# Side-chain substitutions in a nanobody against MsrA

A protein surface that mixes charged and nonpolar groups poses a double problem. A binder must cover the nonpolar patches closely while leaving nearby charges and backbone groups either paired or open to water. The site considered here, formed by helices and loops of peptide methionine sulfoxide reductase MsrA, is such a surface, and the binder is a nanobody. All structures and binding effects are predicted by computation, and none comes from experiment.

Target sequence: MDKARFAMGCFWGSEAAFRHLPGVTATTVGYSGGSTVDPTYKQVCSNRTGHAETVEVEFDPGVVSYEKLLDVFWENHDPTTLDRQGPDVGSQYRSAIFYLTPAQEAAARASKQALETSGALHRPVVTTITPAAPFYRAEEYHQQYLEKNGMAACHMPSR

Starting nanobody: EVQLVESGGGLVQPGGSLRLSCAASGRTDRIKITGWFRQAPGQEREFVALILIAVGATDYSDSAKGRFTISRDNAKNTVYLQMNSLKPEDTGVYFCAALSSLRGGFDYWGQGTQVTVSS

Computed backbone of the complex, before any changes:
Amino acid sequence: MDKARFAMGCFWGSEAAFRHLPGVTATTVGYSGGSTVDPTYKQVCSNRTGHAETVEVEFDPGVVSYEKLLDVFWENHDPTTLDRQGPDVGSQYRSAIFYLTPAQEAAARASKQALETSGALHRPVVTTITPAAPFYRAEEYHQQYLEKNGMAACHMPSR
Amino acid sequence: EVQLVESGGGLVQPGGSLRLSCAASGRTDRIKITGWFRQAPGQEREFVALILIAVGATDYSDSAKGRFTISRDNAKNTVYLQMNSLKPEDTGVYFCAALSSLRGGFDYWGQGTQVTVSS
Repeated sequence: MDKARFAMGCFWGSEAAFRHLPGVTATTVGYSGGSTVDPTYKQVCSNRTGHAETVEVEFDPGVVSYEKLLDVFWENHDPTTLDRQGPDVGSQYRSAIFYLTPAQEAAARASKQALETSGALHRPVVTTITPAAPFYRAEEYHQQYLEKNGMAACHMPSR
Repeated sequence: EVQLVESGGGLVQPGGSLRLSCAASGRTDRIKITGWFRQAPGQEREFVALILIAVGATDYSDSAKGRFTISRDNAKNTVYLQMNSLKPEDTGVYFCAALSSLRGGFDYWGQGTQVTVSS
């Protein structure tokens, strides 16, 4: 089993994009890429921690490739908006890939370059590609939130 | 395969409005991005607007921002371009295009619909 980590806006929707893909064996939502240890959701929402809302995907590489996970990543968010995803404004909603291996770094950079040269998007791709930092599992009520609540999108703000 | 059919073009006065439609058929589940492009005589085809089908995110050219709105009706497999405050420089043939792979470019194109803005 391998792991992959992506930030692509609200992690409820991020988890839903991967969770039922064949070959994905587990998903966990959390915080990564910032400067604080063991942040809470409220701390992350202050936009002072530097953490991004991140989905960790556990997958069987014999069934689904990291490159396929990258396709899902690119297809399921807007990677051209700095420190935001649609109506969700703040560095916590940024587009980022946190690679765990040199092979993941190479694949991520190649896929970003392919997207940029395709002409599919008319603004620059702003996704950062950085080494994995500590991943902090978010509070249990965030895990599988859309599935537990029978919802298609993040429309239930309590923050 | 994906087929795209545009409609809604026509002759309109400056300041007027038109609504273009792009109806998709065939393997529409493959469509990741739908966009509108336009081409005036003697000019290169230029980007107008796009929408990411899965999430509804939109982008516009500088000339379209604030005047044009791209939207979608996924139940009808149709993408719309609402064009308001039309100007003579908006005149041209408007093409709907679809992209099925983010690693490639726009790979399906409609035949175009004429928009003419003149007094």

Residues are numbered sequentially along each chain, not by an antibody scheme. Initially, binder residues Lys32, Asp59 and Arg103 form salt bridges with target residues Glu75, Arg123 and Asp71, respectively. The binder's CDR2 loop covers the target's Asn76 to Asp78, while CDR3 reaches its Trp74, Leu115 and Ala120. Each round alters the working design, the best so far, and is compared with it.

## Round 1: Phe106Tyr

The predicted outcome of Phe106Tyr for engagement of the target is a large improvement. In CDR3, phenylalanine only grazes the target's Gly119, Ala120 and His122, whereas tyrosine hydrogen-bonds to the Ala120 backbone. The added hydroxyl probably anchors a ring that was loosely placed. Binder Ala54 also gains contact with target Asn76. Tyr106 enters the working design.

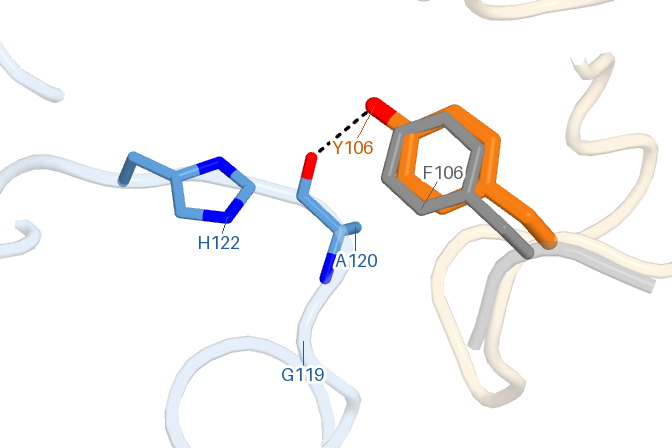
Phe106Tyr beside target Gly119, Ala120 and His122, with the old side chain gray, the new one orange and target residues blue. The close-ups each come from a single predicted structure, whose polar contacts are dashed; the text goes by what most predictions agree on, which may be fewer bonds.

## Round 2: Lys32Arg and Val55Thr

Grafting Lys32Arg and Val55Thr onto the working design greatly loosens its predicted grip. Arginine in CDR1 preserves the salt bridge to target Glu75. Threonine in CDR2 still touches target Asn76 but loses His77, and binder Ala57 parts from target Asp78. Exchanging a methyl group for a hydroxyl may weaken this packing, although either substitution could be responsible. Neither is kept.

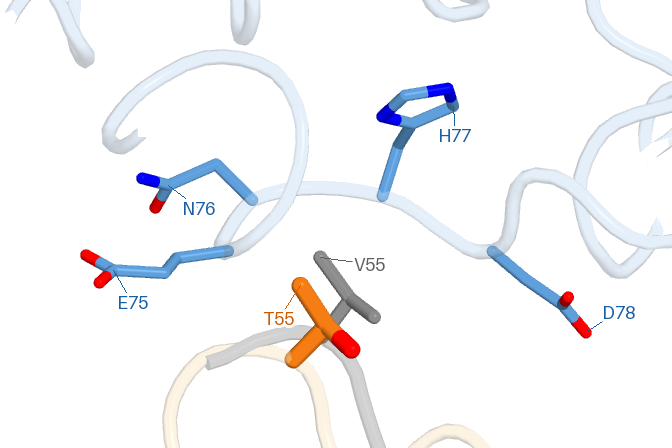
Val55Thr beside target Glu75, Asn76, His77 and Asp78.

## Round 3: Arg103Thr

The Arg103Thr variant is predicted to bind the target less well. Arginine in CDR3 pairs with target Asp71, while the short, neutral threonine rests against target Ala114. The contact apparently fails to repay the lost charge in this setting, and Arg103 stays.

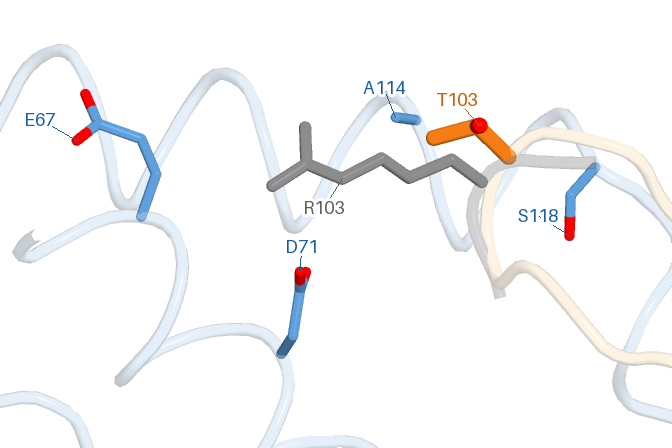
Arg103Thr with target Glu67, Asp71, Ala114 and Ser118.

## Round 4: Leu52Met and Val55Ile

Leu52Met and Val55Ile together favor binding in the model. Leucine touches target Asp78, and the longer, flexible methionine reaches His77 as well. Isoleucine keeps valine's contacts with target Asn76 and His77. Although binder Ile33, Ala54 and Ala57 lose contacts, the two CDR2 side chains may fit this stretch more snugly. Their contributions cannot be separated, and both are carried forward.

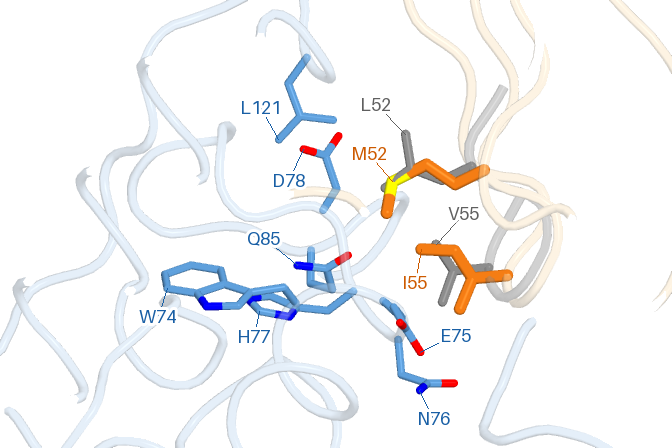
Leu52Met and Val55Ile along target Trp74 to Asp78, with Gln85 and Leu121.

## Round 5: Leu102Phe and Tyr106Asp

Predicted affinity falls sharply after Leu102Phe and Tyr106Asp. In the working design, Leu102 nestles against target Trp74, Leu115 and Ala120 and hydrogen-bonds through backbone to Ser118, while Tyr106 holds the Ala120 backbone. The variant cannot be placed reliably, so its contacts are unknown. Phenylalanine may crowd the patch, and aspartate may be too short to replace tyrosine. Both are rejected.

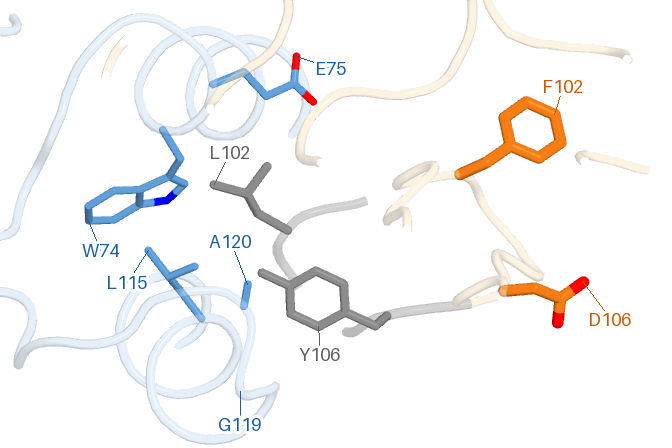
Leu102Phe and Tyr106Asp laid onto the earlier design's pose, near target Trp74, Leu115, Gly119 and Ala120.

## Round 6: Arg103Thr and Gly104Arg

The computed outcome of Arg103Thr with Gly104Arg is an improvement. Position 103 gives up target Asp71 and Ser111, keeps Ala114 and gains Leu115. Arg104, like the glycine before it, merely brushes target Ser118, while binder Tyr106 gains contact with target Gly119.

Arg103Thr alone was unfavorable in round 3. Arg104 may compensate by restoring the loop's positive charge or altering its shape, but no direct contact explains this, and CDR2 has also changed since then. Both substitutions join the working design.

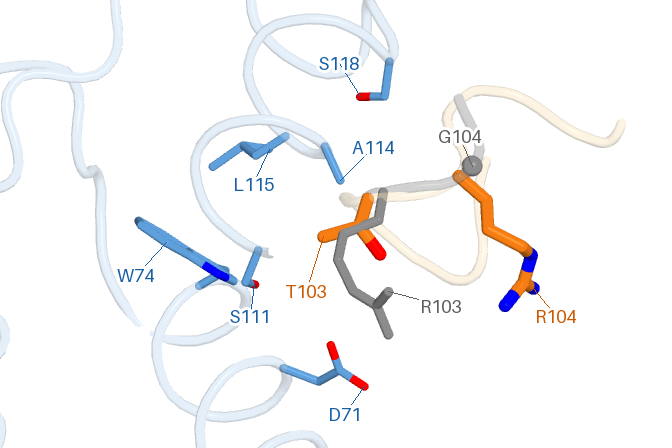
Arg103Thr and Gly104Arg near target Asp71, Ala114, Leu115 and Ser118.

## Round 7: Met52Phe and Thr103Ala

Introducing Met52Phe and Thr103Ala is expected to loosen the grip considerably. Phenylalanine adds target Leu121 to methionine's contacts, but neighboring binder Ile55 loses target Asp78. Alanine gives up threonine's packing against target Ala114 and Leu115, and binder Tyr106 loses target Gly119. A rigid ring may displace its neighbors, or alanine may leave a gap. The pair is discarded.

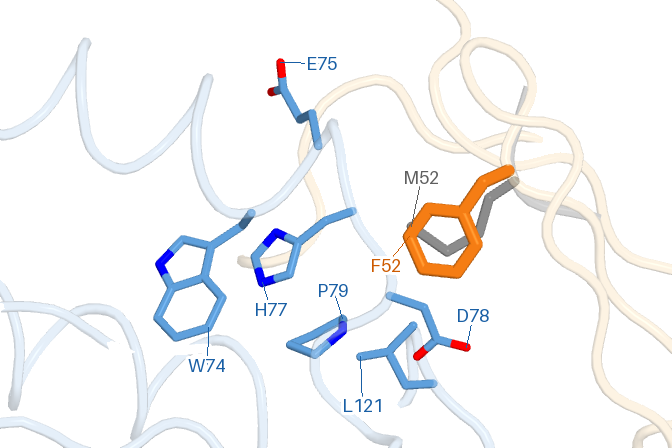
Met52Phe among target Trp74, His77, Asp78 and Leu121.

## Round 8: Ser100Thr

The Ser100Thr variant is predicted to bind about equally well. Serine in CDR3 only skims target Glu75, and threonine makes no lasting contact, so the extra methyl group seems to have nothing to cover. Ser100 remains.

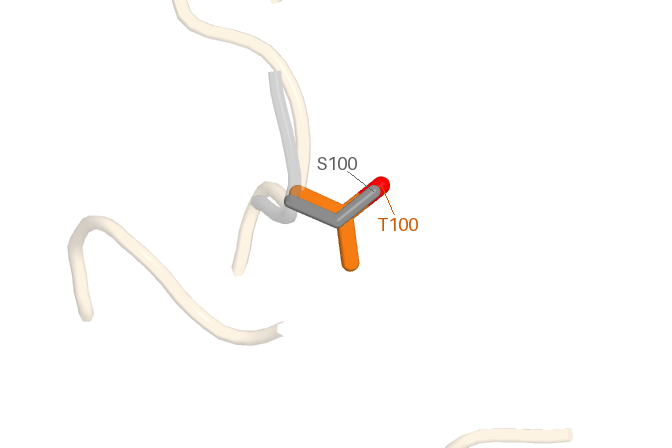
Ser100Thr, with no target residue close enough to be drawn.

## Round 9: Arg104Lys

Arg104Lys has an essentially neutral influence on modelled binding. Both side chains are positive, and both lie at the fringe of target Ser118. Arginine's particular guanidinium group therefore appears unnecessary, though the need for a charge is untested by this exchange. Arg104 is retained.

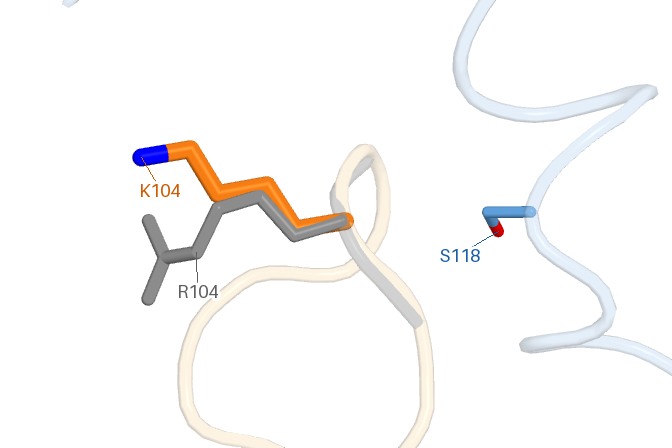
Arg104Lys beside target Ser118.

## Round 10: Ser100Tyr and Tyr106Val

Computed affinity is much reduced after Ser100Tyr and Tyr106Val. Tyr100 makes no more of target Glu75 than serine does. Val106 loses both the packing against target Gly119 and Ala120 and the backbone hydrogen bond. Binder Ile33 gains target Ala120, but binder Met52 and Asp59 lose target Asp78 and His122, respectively. Given round 1, removing Tyr106 is the likelier cause. Neither substitution is kept.

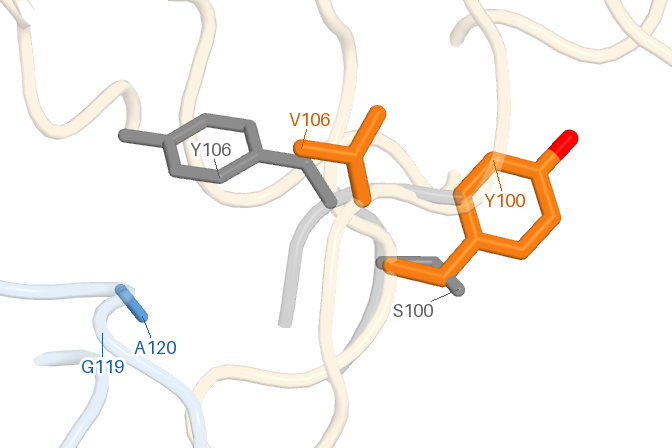
Ser100Tyr and Tyr106Val, with target Gly119 and Ala120.

## Round 11: Leu50Ala and Leu102Val

The predicted result of Leu50Ala and Leu102Val is a large loss. Alanine in CDR2 cannot reach target Leu121 as leucine does. Val102 keeps most of leucine's contacts but loses target Ala120. Binder Met52 gains target Glu75, yet binder Asp59 loses target His122, and binder Tyr106 loses target Gly119 and its hydrogen bond to Ala120. Shortening nonpolar side chains thus seems to unsettle their neighbors too. Both leucines stay.

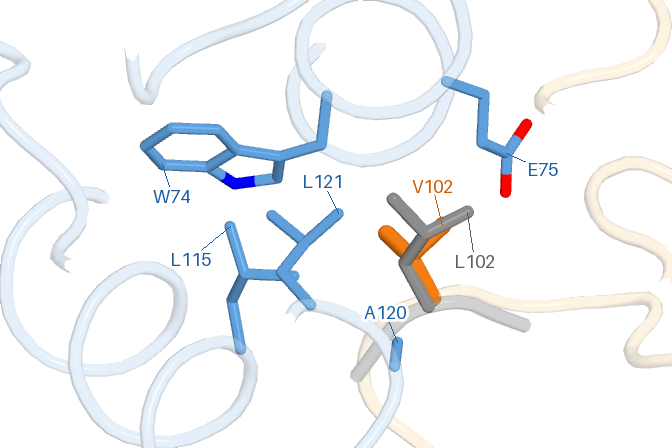
Leu102Val among target Trp74, Glu75, Leu115, Ala120 and Leu121.

## Round 12: Ile55Asn

Placing Ile55Asn in the working design loosens its modelled grip. Isoleucine lies against target Asn76, His77 and Asp78, whereas asparagine only brushes these and Gln85. Binder Ala54 regains target Asn76, evidently without making up the loss. Although the target residues are polar, they seem better served by a close-fitting hydrocarbon, consistent with round 2. Ile55 stays.

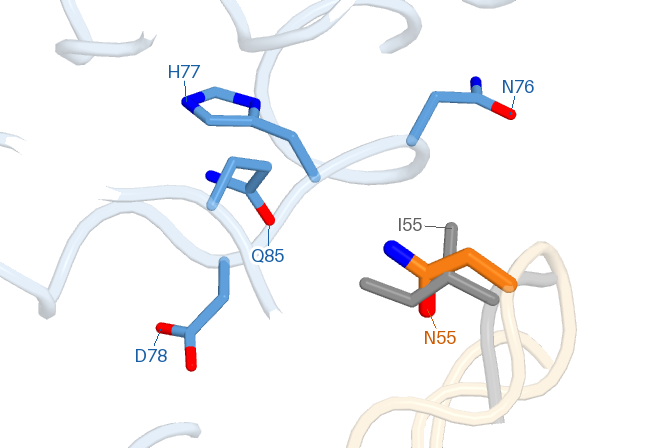
Ile55Asn beside target Asn76, His77, Asp78 and Gln85.

## Round 13: Asp29Glu

The Asp29Glu variant is expected to bind about as well as the working design. Aspartate in CDR1 makes only glancing contact with target Arg159, and the longer glutamate finds no steady partner. Opposite charges at the rim need not form a useful salt bridge. Asp29 remains.

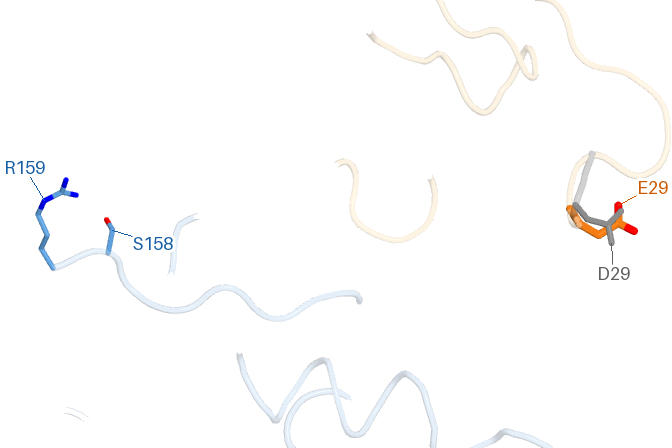
Asp29Glu near target Ser158 and Arg159.

## Round 14: Ile31Val and Asp59Leu

Ile31Val and Asp59Leu together strongly disfavor predicted binding, and no dependable arrangement of the complex emerges. In the working design, Ile31 in CDR1 has no stable target contact, while Asp59 in CDR2 touches target His122 and pairs with Arg123. Leucine cannot form that salt bridge, making it the more plausible cause, though its effect is not isolated. Both are rejected.

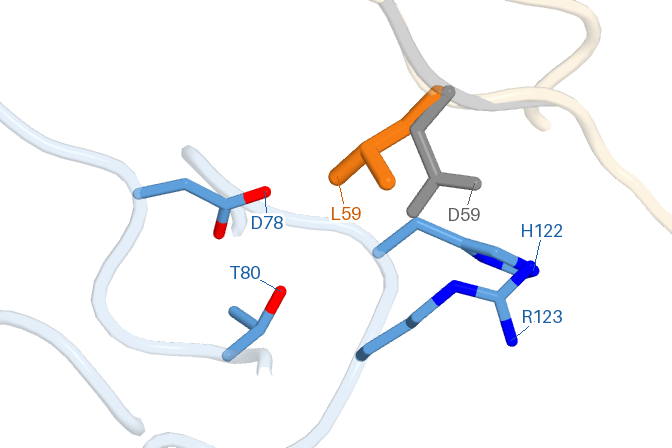
Asp59Leu laid onto the earlier design's pose, near target Asp78, Thr80, His122 and Arg123.

## Round 15: Ile33Gln and Leu99Trp

Expected affinity drops steeply after Ile33Gln and Leu99Trp. Where isoleucine in CDR1 grazes target Ala120 and Leu121, glutamine hydrogen-bonds to the Ala120 backbone. Tryptophan in CDR3 touches Ala120, as leucine does. However, the salt bridge from binder Lys32 to target Glu75 breaks, and binder Leu50 and Leu102 lose target Leu121 and Trp74, respectively. The added bulk may prop the surfaces apart, outweighing the new bond. The working design is unchanged.

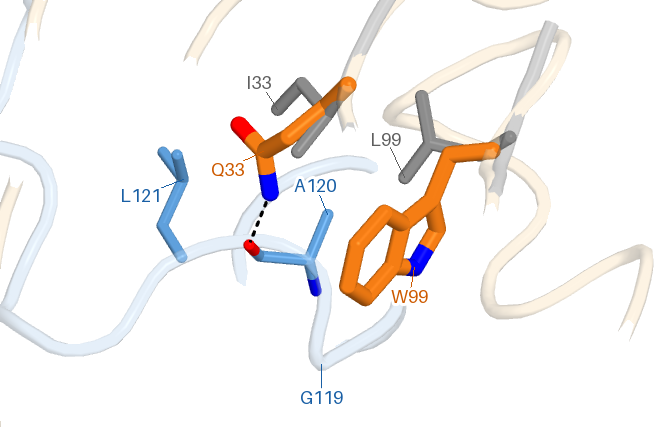
Ile33Gln and Leu99Trp beside target Gly119, Ala120 and Leu121.

## Round 16: Asp29Ile and Thr103Arg

The modelled outcome of Asp29Ile and Thr103Arg is essentially no change. Isoleucine loses aspartate's faint contact with target Arg159. Arg103 recovers target Ser111 and the Asp71 salt bridge, keeps Ala114 and gives up Leu115. With Arg104 present, the two options at position 103 appear comparable, unless Asp29Ile masks a difference. Neither substitution is adopted.

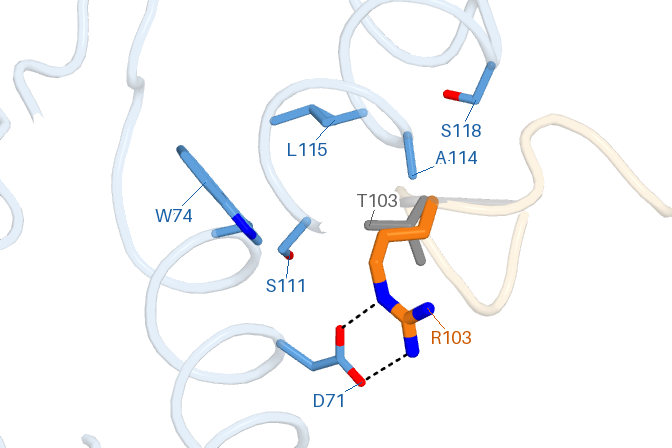
Thr103Arg with target Asp71, Ser111, Ala114 and Leu115.

## What the target asks of a binder

The best design is that of round 6, carrying Leu52Met, Val55Ile, Arg103Thr, Gly104Arg and Phe106Tyr. It is predicted to bind far better than the starting nanobody, and its interface is modelled with confidence.

Final sequence: EVQLVESGGGLVQPGGSLRLSCAASGRTDRIKITGWFRQAPGQEREFVALIMIAIGATDYSDSAKGRFTISRDNAKNTVYLQMNSLKPEDTGVYFCAALSSLTRGYDYWGQGTQVTVSS

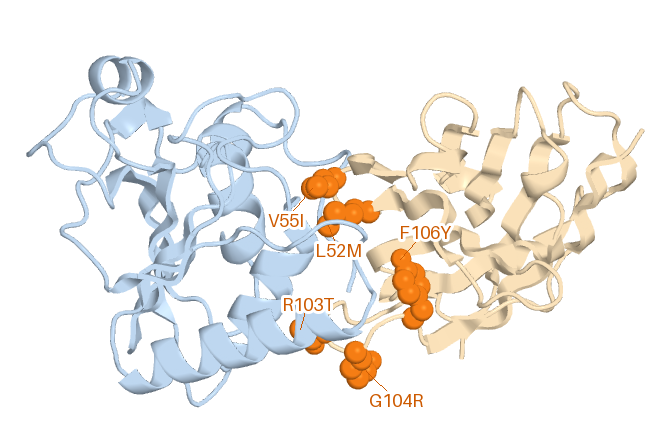
The final complex, with the target pale blue, the binder pale orange and side chains that differ from the start as orange spheres.

The predictions favor tyrosine at binder position 106, bonded to the target's Ala120 backbone, amid medium-sized nonpolar side chains. Binder Leu102 covers target Trp74 and Leu115, while binder Leu99 and Leu50 meet target Ala120 and Leu121. Binder Met52 and Ile55 follow target Asn76 to Asp78, and framework Phe47 meets target His122.

Around this core, the models favor keeping binder Lys32 opposite target Glu75 and binder Asp59 opposite target Arg123, an arginine that also lies near the like charge of framework Lys65. Binder position 103 accepts arginine, or threonine in designs with a basic residue at 104. Positions 29 and 100 tolerate the conservative changes tested.

The predictions argue against removing Tyr106 or Asp59, making position 55 polar, shortening the core side chains, or replacing them with aromatic rings. Much of this evidence comes from paired substitutions, so individual blame remains uncertain, but a new contact is a poor bargain when it comes at the cost of the existing fit.